Engineer: The target is a DUF4265 domain-containing protein from Bacillales: MRHMYGIELAIPDGKLPGFYAQVIHKIGDHVNVFDRDKLLFIVENEAEKDKLEAILQKSQMLGDGFSLLLLPPEAMVGHLDDIGFVSPNDHMFVYADQVALFTVDKASGTPADRWAAAEQWKEHVSGTIPQAEEEETIYLLDSSLTELVEGIAKAYQVQVQWLHKT

The starting design is a 68-residue minibinder: DDDEVTEEERRLGPRERAEHVLARQLRRILTDPDYRRKVQRRRLLRRAERERRNGEGGRETLRRALAL

Folding the sequences together gives this model.
């Protein structure tokens, strides 16, 4: 998964159509837009975010900003619309501040204890991301559940590695 | 459908297609009050959820979204 930035357009009242056409053209000329979902522009890095925000600020069209995670295509997320969205280009995004991601430390505990902990975690996760190269699963869940994850880890004497948490 | 690419847009290169789709959507926002409200409602729902997650409330923004 990759960190990205969403910037939403705000539509001011009382502008002529030509005003908006000029802003669209300026974005296209100066900003490498990775994806877009209606008025939410998605860019890959902070440099592109800063350029887009400057254009929109000058035009009084700067709306809200969002930190996003682009999920790989193999991600399996239940009820994605509750924590993210799928773009018209079939990219899966989740709001970075709403989720936490972790894996099991394979050097910790016994295989039986790691398996048992995983069975408990599975009741609370929103999704999973298989990792073929490392043969481990990334668990994705609500950011409010990090203490529950650690409590289960402690109960089974295993450790987790946090890939993303707020 | 609001998100569908037209057949004429499918014939364009990727950059030209993306600009054409955006221009069409913005024109519709400016000329179609129902479409404008739908897009603005989606924006406010995203904002309300961010505010809720950040401990900044979000209930007033949600009420505004539902009133559209």
């Amino acid at each position: 998964m990759r960190h990205m930035y969403g910037i939403e357009l705000a539509i001011p009242d009382g502008k002529l159509p030509g005003f908006y056409a000029q802003v669209i053209h300026k974005i296209g000329d100066h900003v490498n837009v990775f994806d877009r979902d209606k008025l939410l522009f998605i860019v890959e890095n902070e440099a592109e975010k800063d350029k887009l925000e400057a254009i929109l600020q000058k035009s009084q069209m700067l709306g809200d900003g969002f930190s996003l995670l682009l999920l790989p295509p193999e991600a399996m997320v239940g009820h994605l619309d509750d924590i993210g969205f799928v773009s018209p280009n079939d990219h899966m995004f989740v709001y970075a501040d709403q989720v936490a991601l972790f894996t099991v430390d394979k050097a910790s505990g016994t295989p039986a204890d790691r398996w048992a902990a995983a069975e408990q975690w599975k009741e609370h996760v929103s999704g999973t991301i298989p990792q073929a190269e490392e043969e481990e699963t990334i668990y994705l869940l609500d950011s409010s559940l990090t203490e529950l994850v650690e409590g289960i880890a402690k109960a089974y004497q295993v450790q987790v590695q946090w890939l993303h948490k707020t | 459908d609001d998100d569908e690419v037209t057949e004429e847009e499918r014939r364009l290169g990727p950059r030209e297609r993306a600009e054409h789709v955006l221009a069409r959507q913005l024109r519709r926002i400016l000329t179609d009050p129902d479409y404008r409200r739908k897009v603005q409602r989606r924006r406010l729902l995203r904002r309300a959820e961010r505010e809720r997650r950040n401990g900044e409330g979000g209930r007033e923004t949600l009420r505004r979204a539902l009133a559209l």

What does the site look like?

Analyst: The binder's second helix rests L22, L26, I29 and L30 on a largely hydrophobic patch that includes target Y20, I24, L39 and F41. Its third helix offers R42, R46, R47, R50 and R53 to an acidic surface formed by target E8, D37, D64 and D142. In the binder's opening loop, D3 pairs with target K38. All structures and binding outcomes here are computed from models of the interface, not measured.

Engineer: Each round builds on the best design so far. What does L30F do?

Analyst: Predicted affinity is about the same. Leucine in the second helix touches target P17 and Y20, and phenylalanine also reaches target K15. That extra reach brings no evident benefit, so L30 stays.

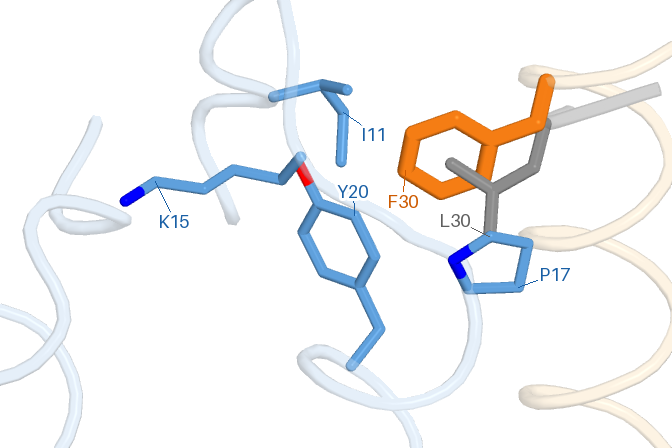
L30F beside target I11, K15, P17 and Y20, with the old side chain gray, the new one orange and target residues blue. Throughout, dashed lines are the polar contacts of just the one model drawn; the description keeps to bonds found in a majority of the models.

Engineer: And L26F, one turn earlier?

Analyst: Predicted affinity again changes little, though this result is uncertain. Leucine lies against target I24, but the variant cannot be placed reliably, so the ring's contacts are unknown. L26 remains.

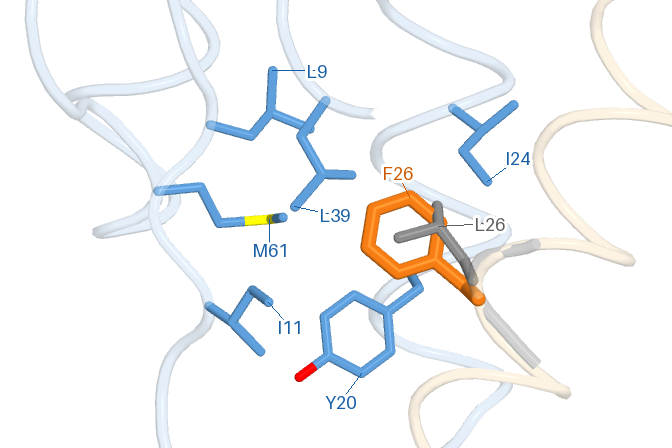
L26F with target L9, I11, Y20, I24, L39 and M61.

Engineer: What about E49R, in the third helix?

Analyst: Predicted affinity is much higher. Glutamate rests against target Q98, whereas arginine hydrogen-bonds to the backbone of target D81 and D82. Binder R42 also gains contact with target K38. Reversing the charge probably suits these acidic surroundings, and arginine can donate hydrogen bonds where glutamate cannot. E49R is carried forward.

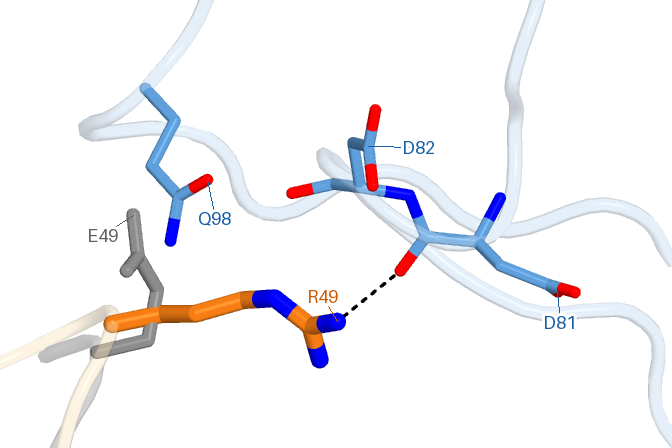
E49R with target D81, D82 and Q98.

Engineer: How does L26I fare?

Analyst: It is expected to help, and it is kept. Isoleucine retains the contact with target I24 and adds target I11 and Y20. Nearby, binder L22 gains target L9, while binder I29 and L30 gain target I11. Branching closer to the backbone may seat this helix more snugly on the patch.

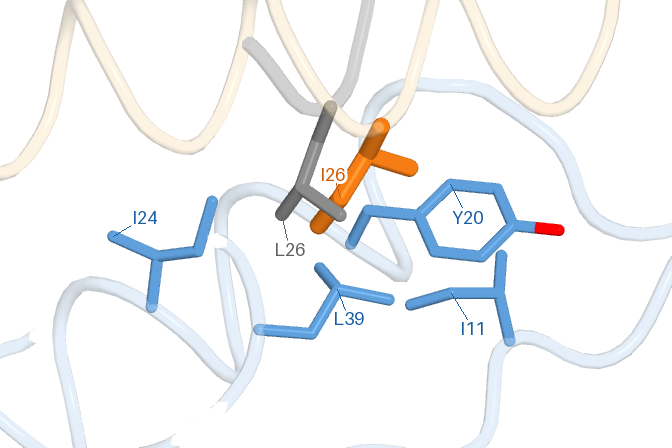
L26I among target I11, Y20, I24 and L39.

Engineer: And L22F, on the same helix face?

Analyst: Predicted affinity is far lower, so L22 stays. Both side chains touch target L9, I24, R36 and F41. Elsewhere, binder R15 loses its salt bridge to target D29 and binder E19 leaves target I24, while contacts appear at target P88 and N89. The bulkier ring may shift the binder.

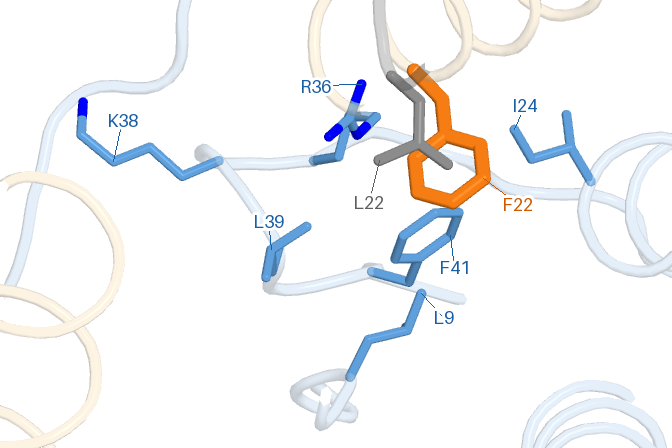
L22F with target L9, I24, R36 and F41.

Engineer: What happens with R43I?

Analyst: This replacement raises predicted affinity and is kept. Arginine in the third helix forms a salt bridge with target E8, and isoleucine still touches that residue without the charge pairing. The contacts do not explain the gain, though easing repulsion among the helix's arginines might contribute.

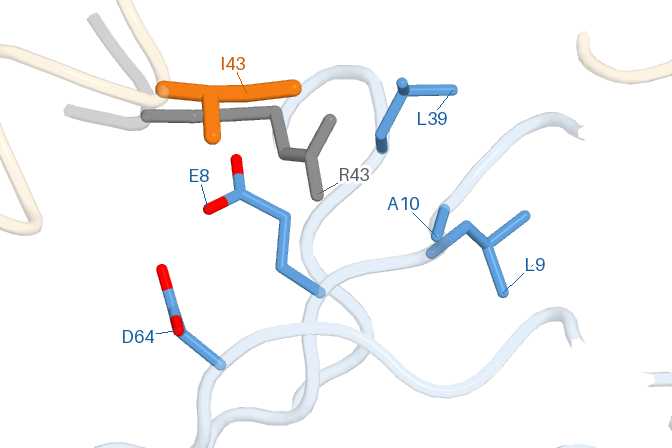
R43I near target E8, L9, A10, L39 and D64.

Engineer: What does R47K do, a turn further along?

Analyst: It is expected to hurt. Arginine lies against target D64 and forms a salt bridge, while lysine only grazes it. Positive charge alone seems insufficient without arginine's reach and broad tip. R47 stays.

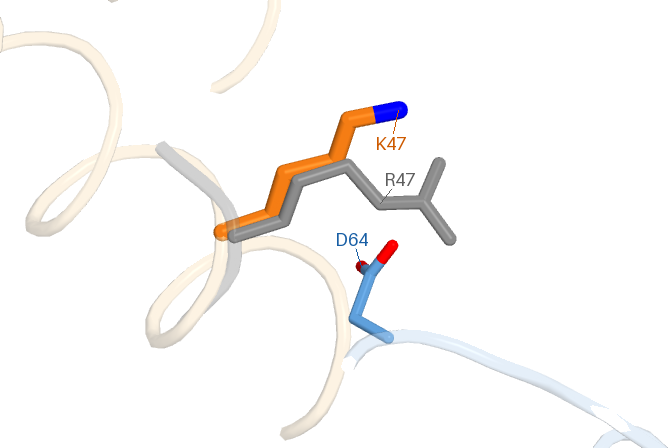
R47K beside target D64.

Engineer: And R11Q, in the first helix?

Analyst: Predicted affinity is essentially unchanged. Neither side chain makes lasting contact with the target, and R11 is retained.

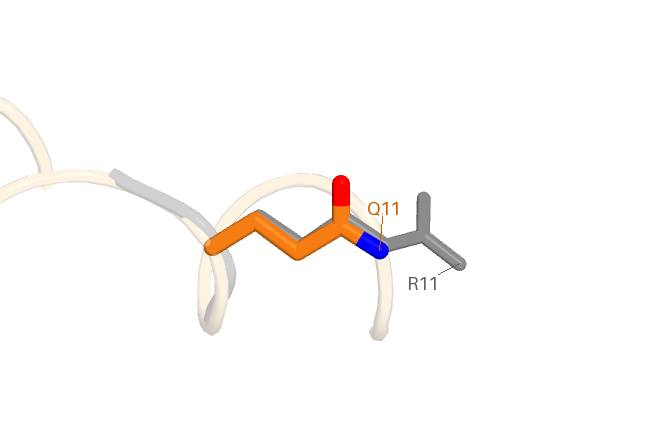
R11Q, with no target residue close enough to draw.

Engineer: How does the round with V5P+H20A+Q40F turn out?

Analyst: Predicted affinity is higher, and all three are carried forward. Position 5 in the loop and position 20 in the second helix have no stable target contact before or after. In the third helix, F40 just brushes target I11, where glutamine had no steady partner. Binder D1 and D2 gain salt bridges to target K38 and binder D3 meets target P88, although L22, I26 and I29 give up some hydrophobic contact. Proline might steady the acidic loop, but no single replacement can be credited.

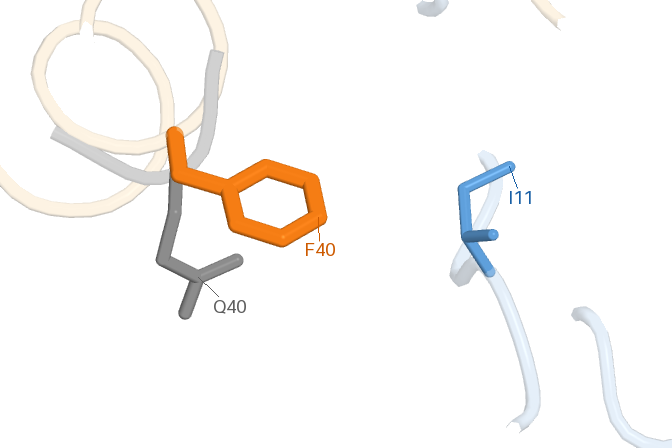
Q40F beside target I11.

Engineer: What does L22F do in this new background?

Analyst: It is again expected to hurt badly. Phenylalanine keeps leucine's partners, target I24, R36 and F41, and adds target K38 and L39. However, the new contacts of binder D1, D2 and D3 disappear, and target N89 is engaged once more. Both rounds suggest that the ring displaces other parts of the binder. L22 stays.

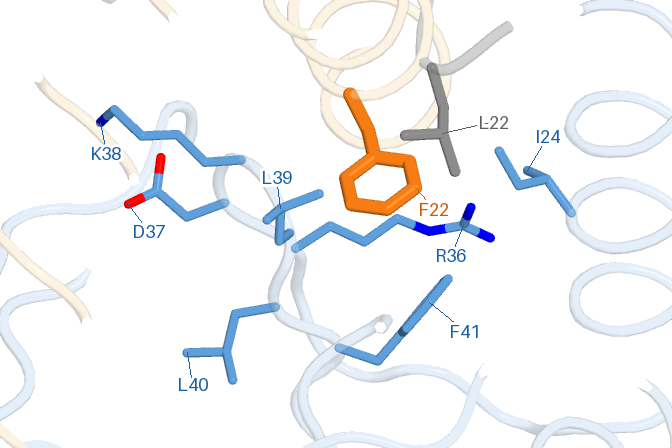
L22F among target I24, R36, K38, L39 and F41.

Engineer: And R47G?

Analyst: Predicted affinity is lower, so R47 remains. Glycine loses the salt bridge and scarcely reaches target D64 and F66, while binder R53 loses its bonds to target D142 and S143. Glycine may loosen the helix, but the loss it shares with lysine is the pairing with target D64.

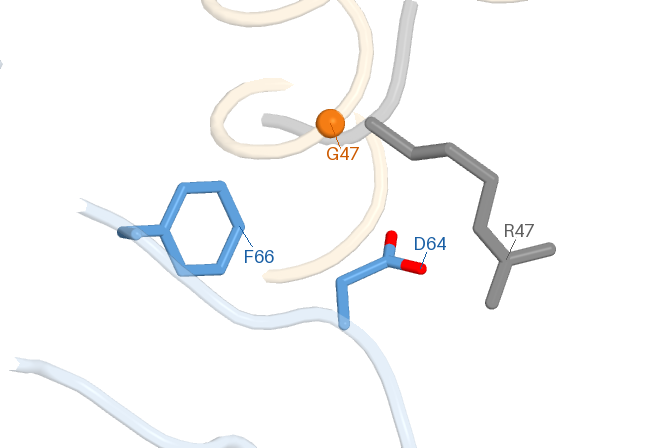
R47G with target D64 and F66.

Engineer: What comes of I26W?

Analyst: It lowers predicted affinity. Tryptophan keeps isoleucine's contacts with target I11 and Y20 and extends to target L9, L39 and M61. Yet hydrogen bonds vanish between binder R15 and target H25, and between binder R46 and target Y95. Accommodating so large a ring probably disturbs the wider fit. I26 stays.

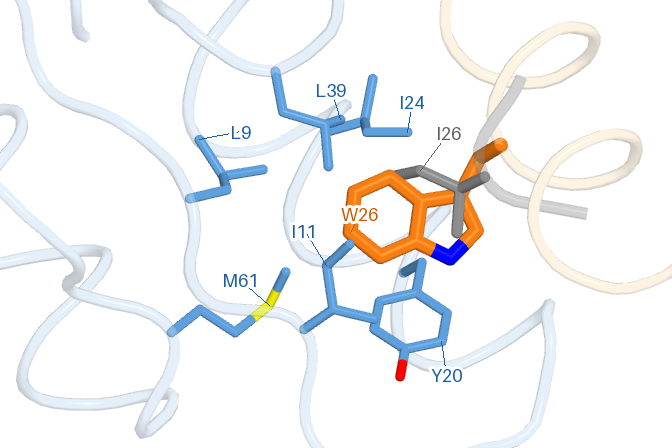
I26W among target L9, I11, Y20, I24, L39 and M61.

Engineer: And N54H, in the third helix?

Analyst: It is expected to make little difference. Asparagine skims target D97, and histidine hydrogen-bonds to it, but binder R50 loses its salt bridge with target D64. The two effects may cancel, and N54 remains.

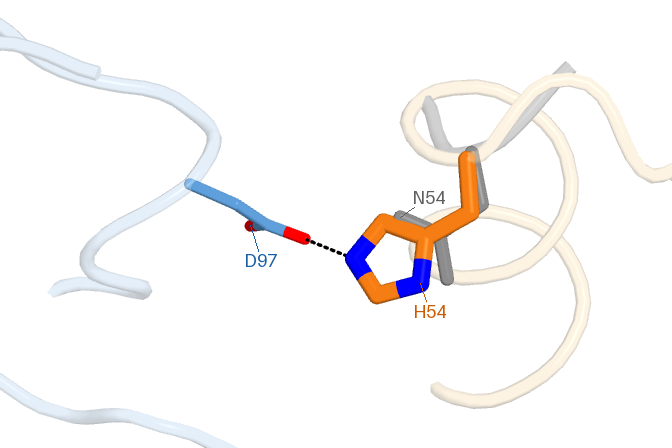
N54H beside target D97.

Engineer: How about I29N, in the second helix?

Analyst: That is expected to hurt. Isoleucine sits against target L39, whereas asparagine contacts target I11 instead, and binder R53 loses its salt bridge to target D142. A polar amide is probably a poor match for these greasy neighbours. I29 stays.

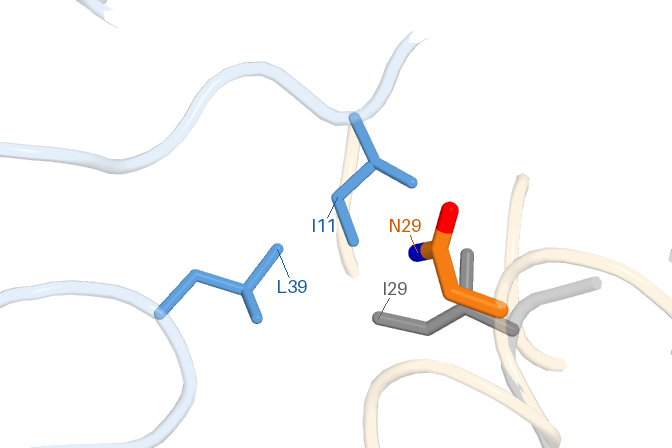
I29N with target I11 and L39.

Engineer: What does A18Y+R46L+R53L do?

Analyst: Predicted affinity is much lower, and the set is dropped. In the second helix, alanine only grazes target R36, while tyrosine meets target I24, G28 and F41 and hydrogen-bonds to the target backbone. Leucine at 46 forfeits the salt bridge to target E8 and the hydrogen bond to target Y95. Leucine at 53 still touches target Q98 but loses the bonds to target D142 and S143. Removing the arginines plausibly outweighs the tyrosine's contacts, though the effects cannot be separated.

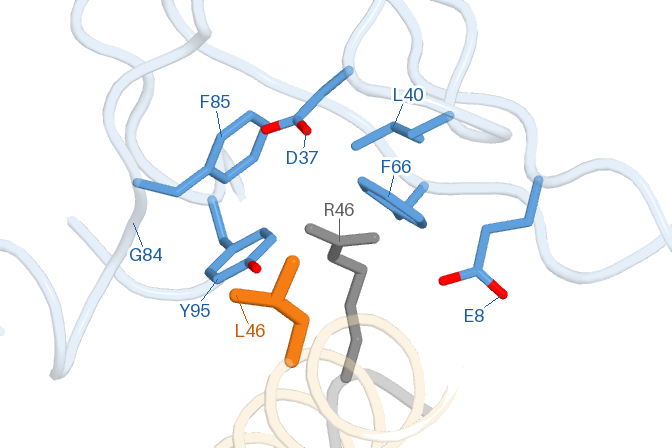
R46L with target E8, D37, F66, F85 and Y95.

Engineer: And R15I, early in the second helix?

Analyst: Predicted affinity holds about level. Arginine hydrogen-bonds to target H25 and pairs with target D29, while isoleucine keeps only the contact with target G28. Those polar bonds may be worth little more than bonds to water. R15 remains.

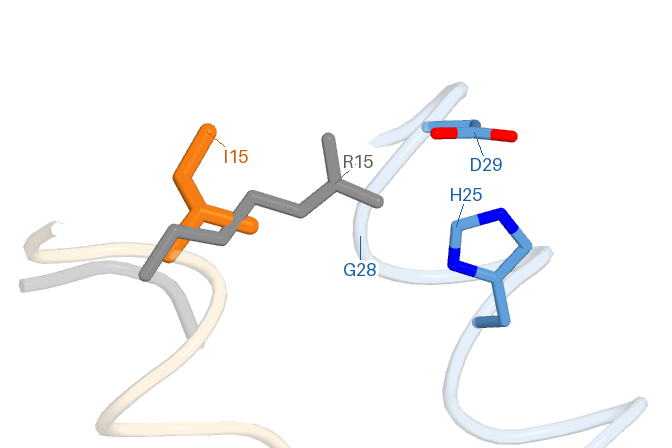
R15I beside target H25, G28 and D29.

Engineer: What about D3S+L22R+N54D?

Analyst: It is expected to hurt greatly and is not kept. No dependable binding arrangement emerges, so any explanation is tentative. Serine removes a charge that paired with target K38, arginine puts a charge where leucine met target I24 and F41, and aspartate could repel target D97. Any of them might contribute.

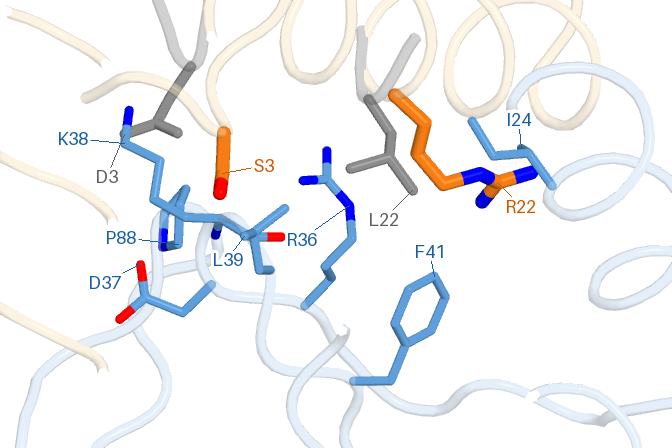
L22R and D3S, laid onto the earlier design's pose, with target I24, R36, K38, F41 and P88.

Engineer: And F40Y?

Analyst: Predicted affinity is about the same. Either ring makes only glancing contact with target I11. Binder L22 gains target L9 and binder L30 gains target I11, without evident benefit, so F40 stays.

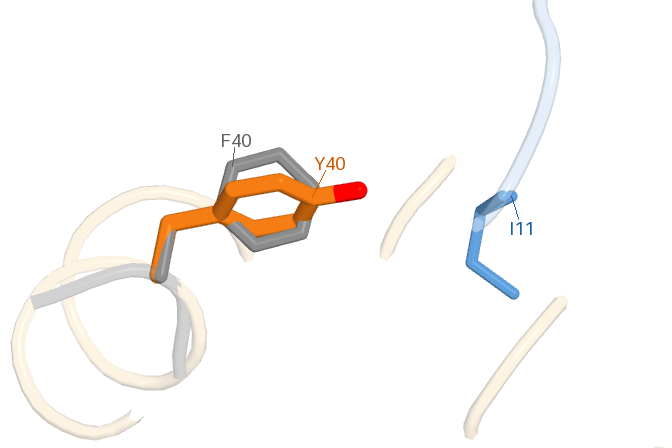
F40Y beside target I11.

Engineer: Which design is best overall?

Analyst: The one carrying V5P+H20A+L26I+Q40F+R43I+E49R: DDDEPTEEERRLGPRERAEAVLARQIRRILTDPDYRRKVFRRILLRRARRERRNGEGGRETLRRALAL

Its predicted affinity is far higher than the starting design's, and its interface is modelled with confidence.

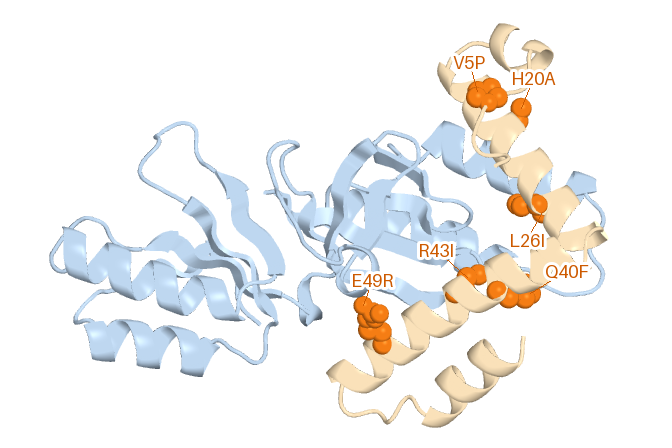
The whole final complex, with the target pale blue, the binder pale orange and side chains that differ from the start as orange spheres.

Engineer: What does this target want from a binder?

Analyst: On the hydrophobic patch, the predictions favor medium-sized aliphatic side chains: binder L22, I26 and I29, with leucine or phenylalanine at 30. On the acidic surface, they favor arginine at 47 for target D64 and at 49 for the backbone around target D82. Binder R42, R46, R50 and R53 also form salt bridges, though none is tested alone. Position 43 is an exception, where isoleucine is preferred to arginine. P5, A20 and F40 are favored as a set, with the acidic loop beside target K38.

The predictions argue against phenylalanine at 22, tryptophan at 26, asparagine at 29, lysine or glycine at 47, and glutamate at 49. Less directly, they discourage a charge at 22 and leucines at 46 and 53. Overall, they favor side chains that fit their own patch while leaving the rest of the interface in place.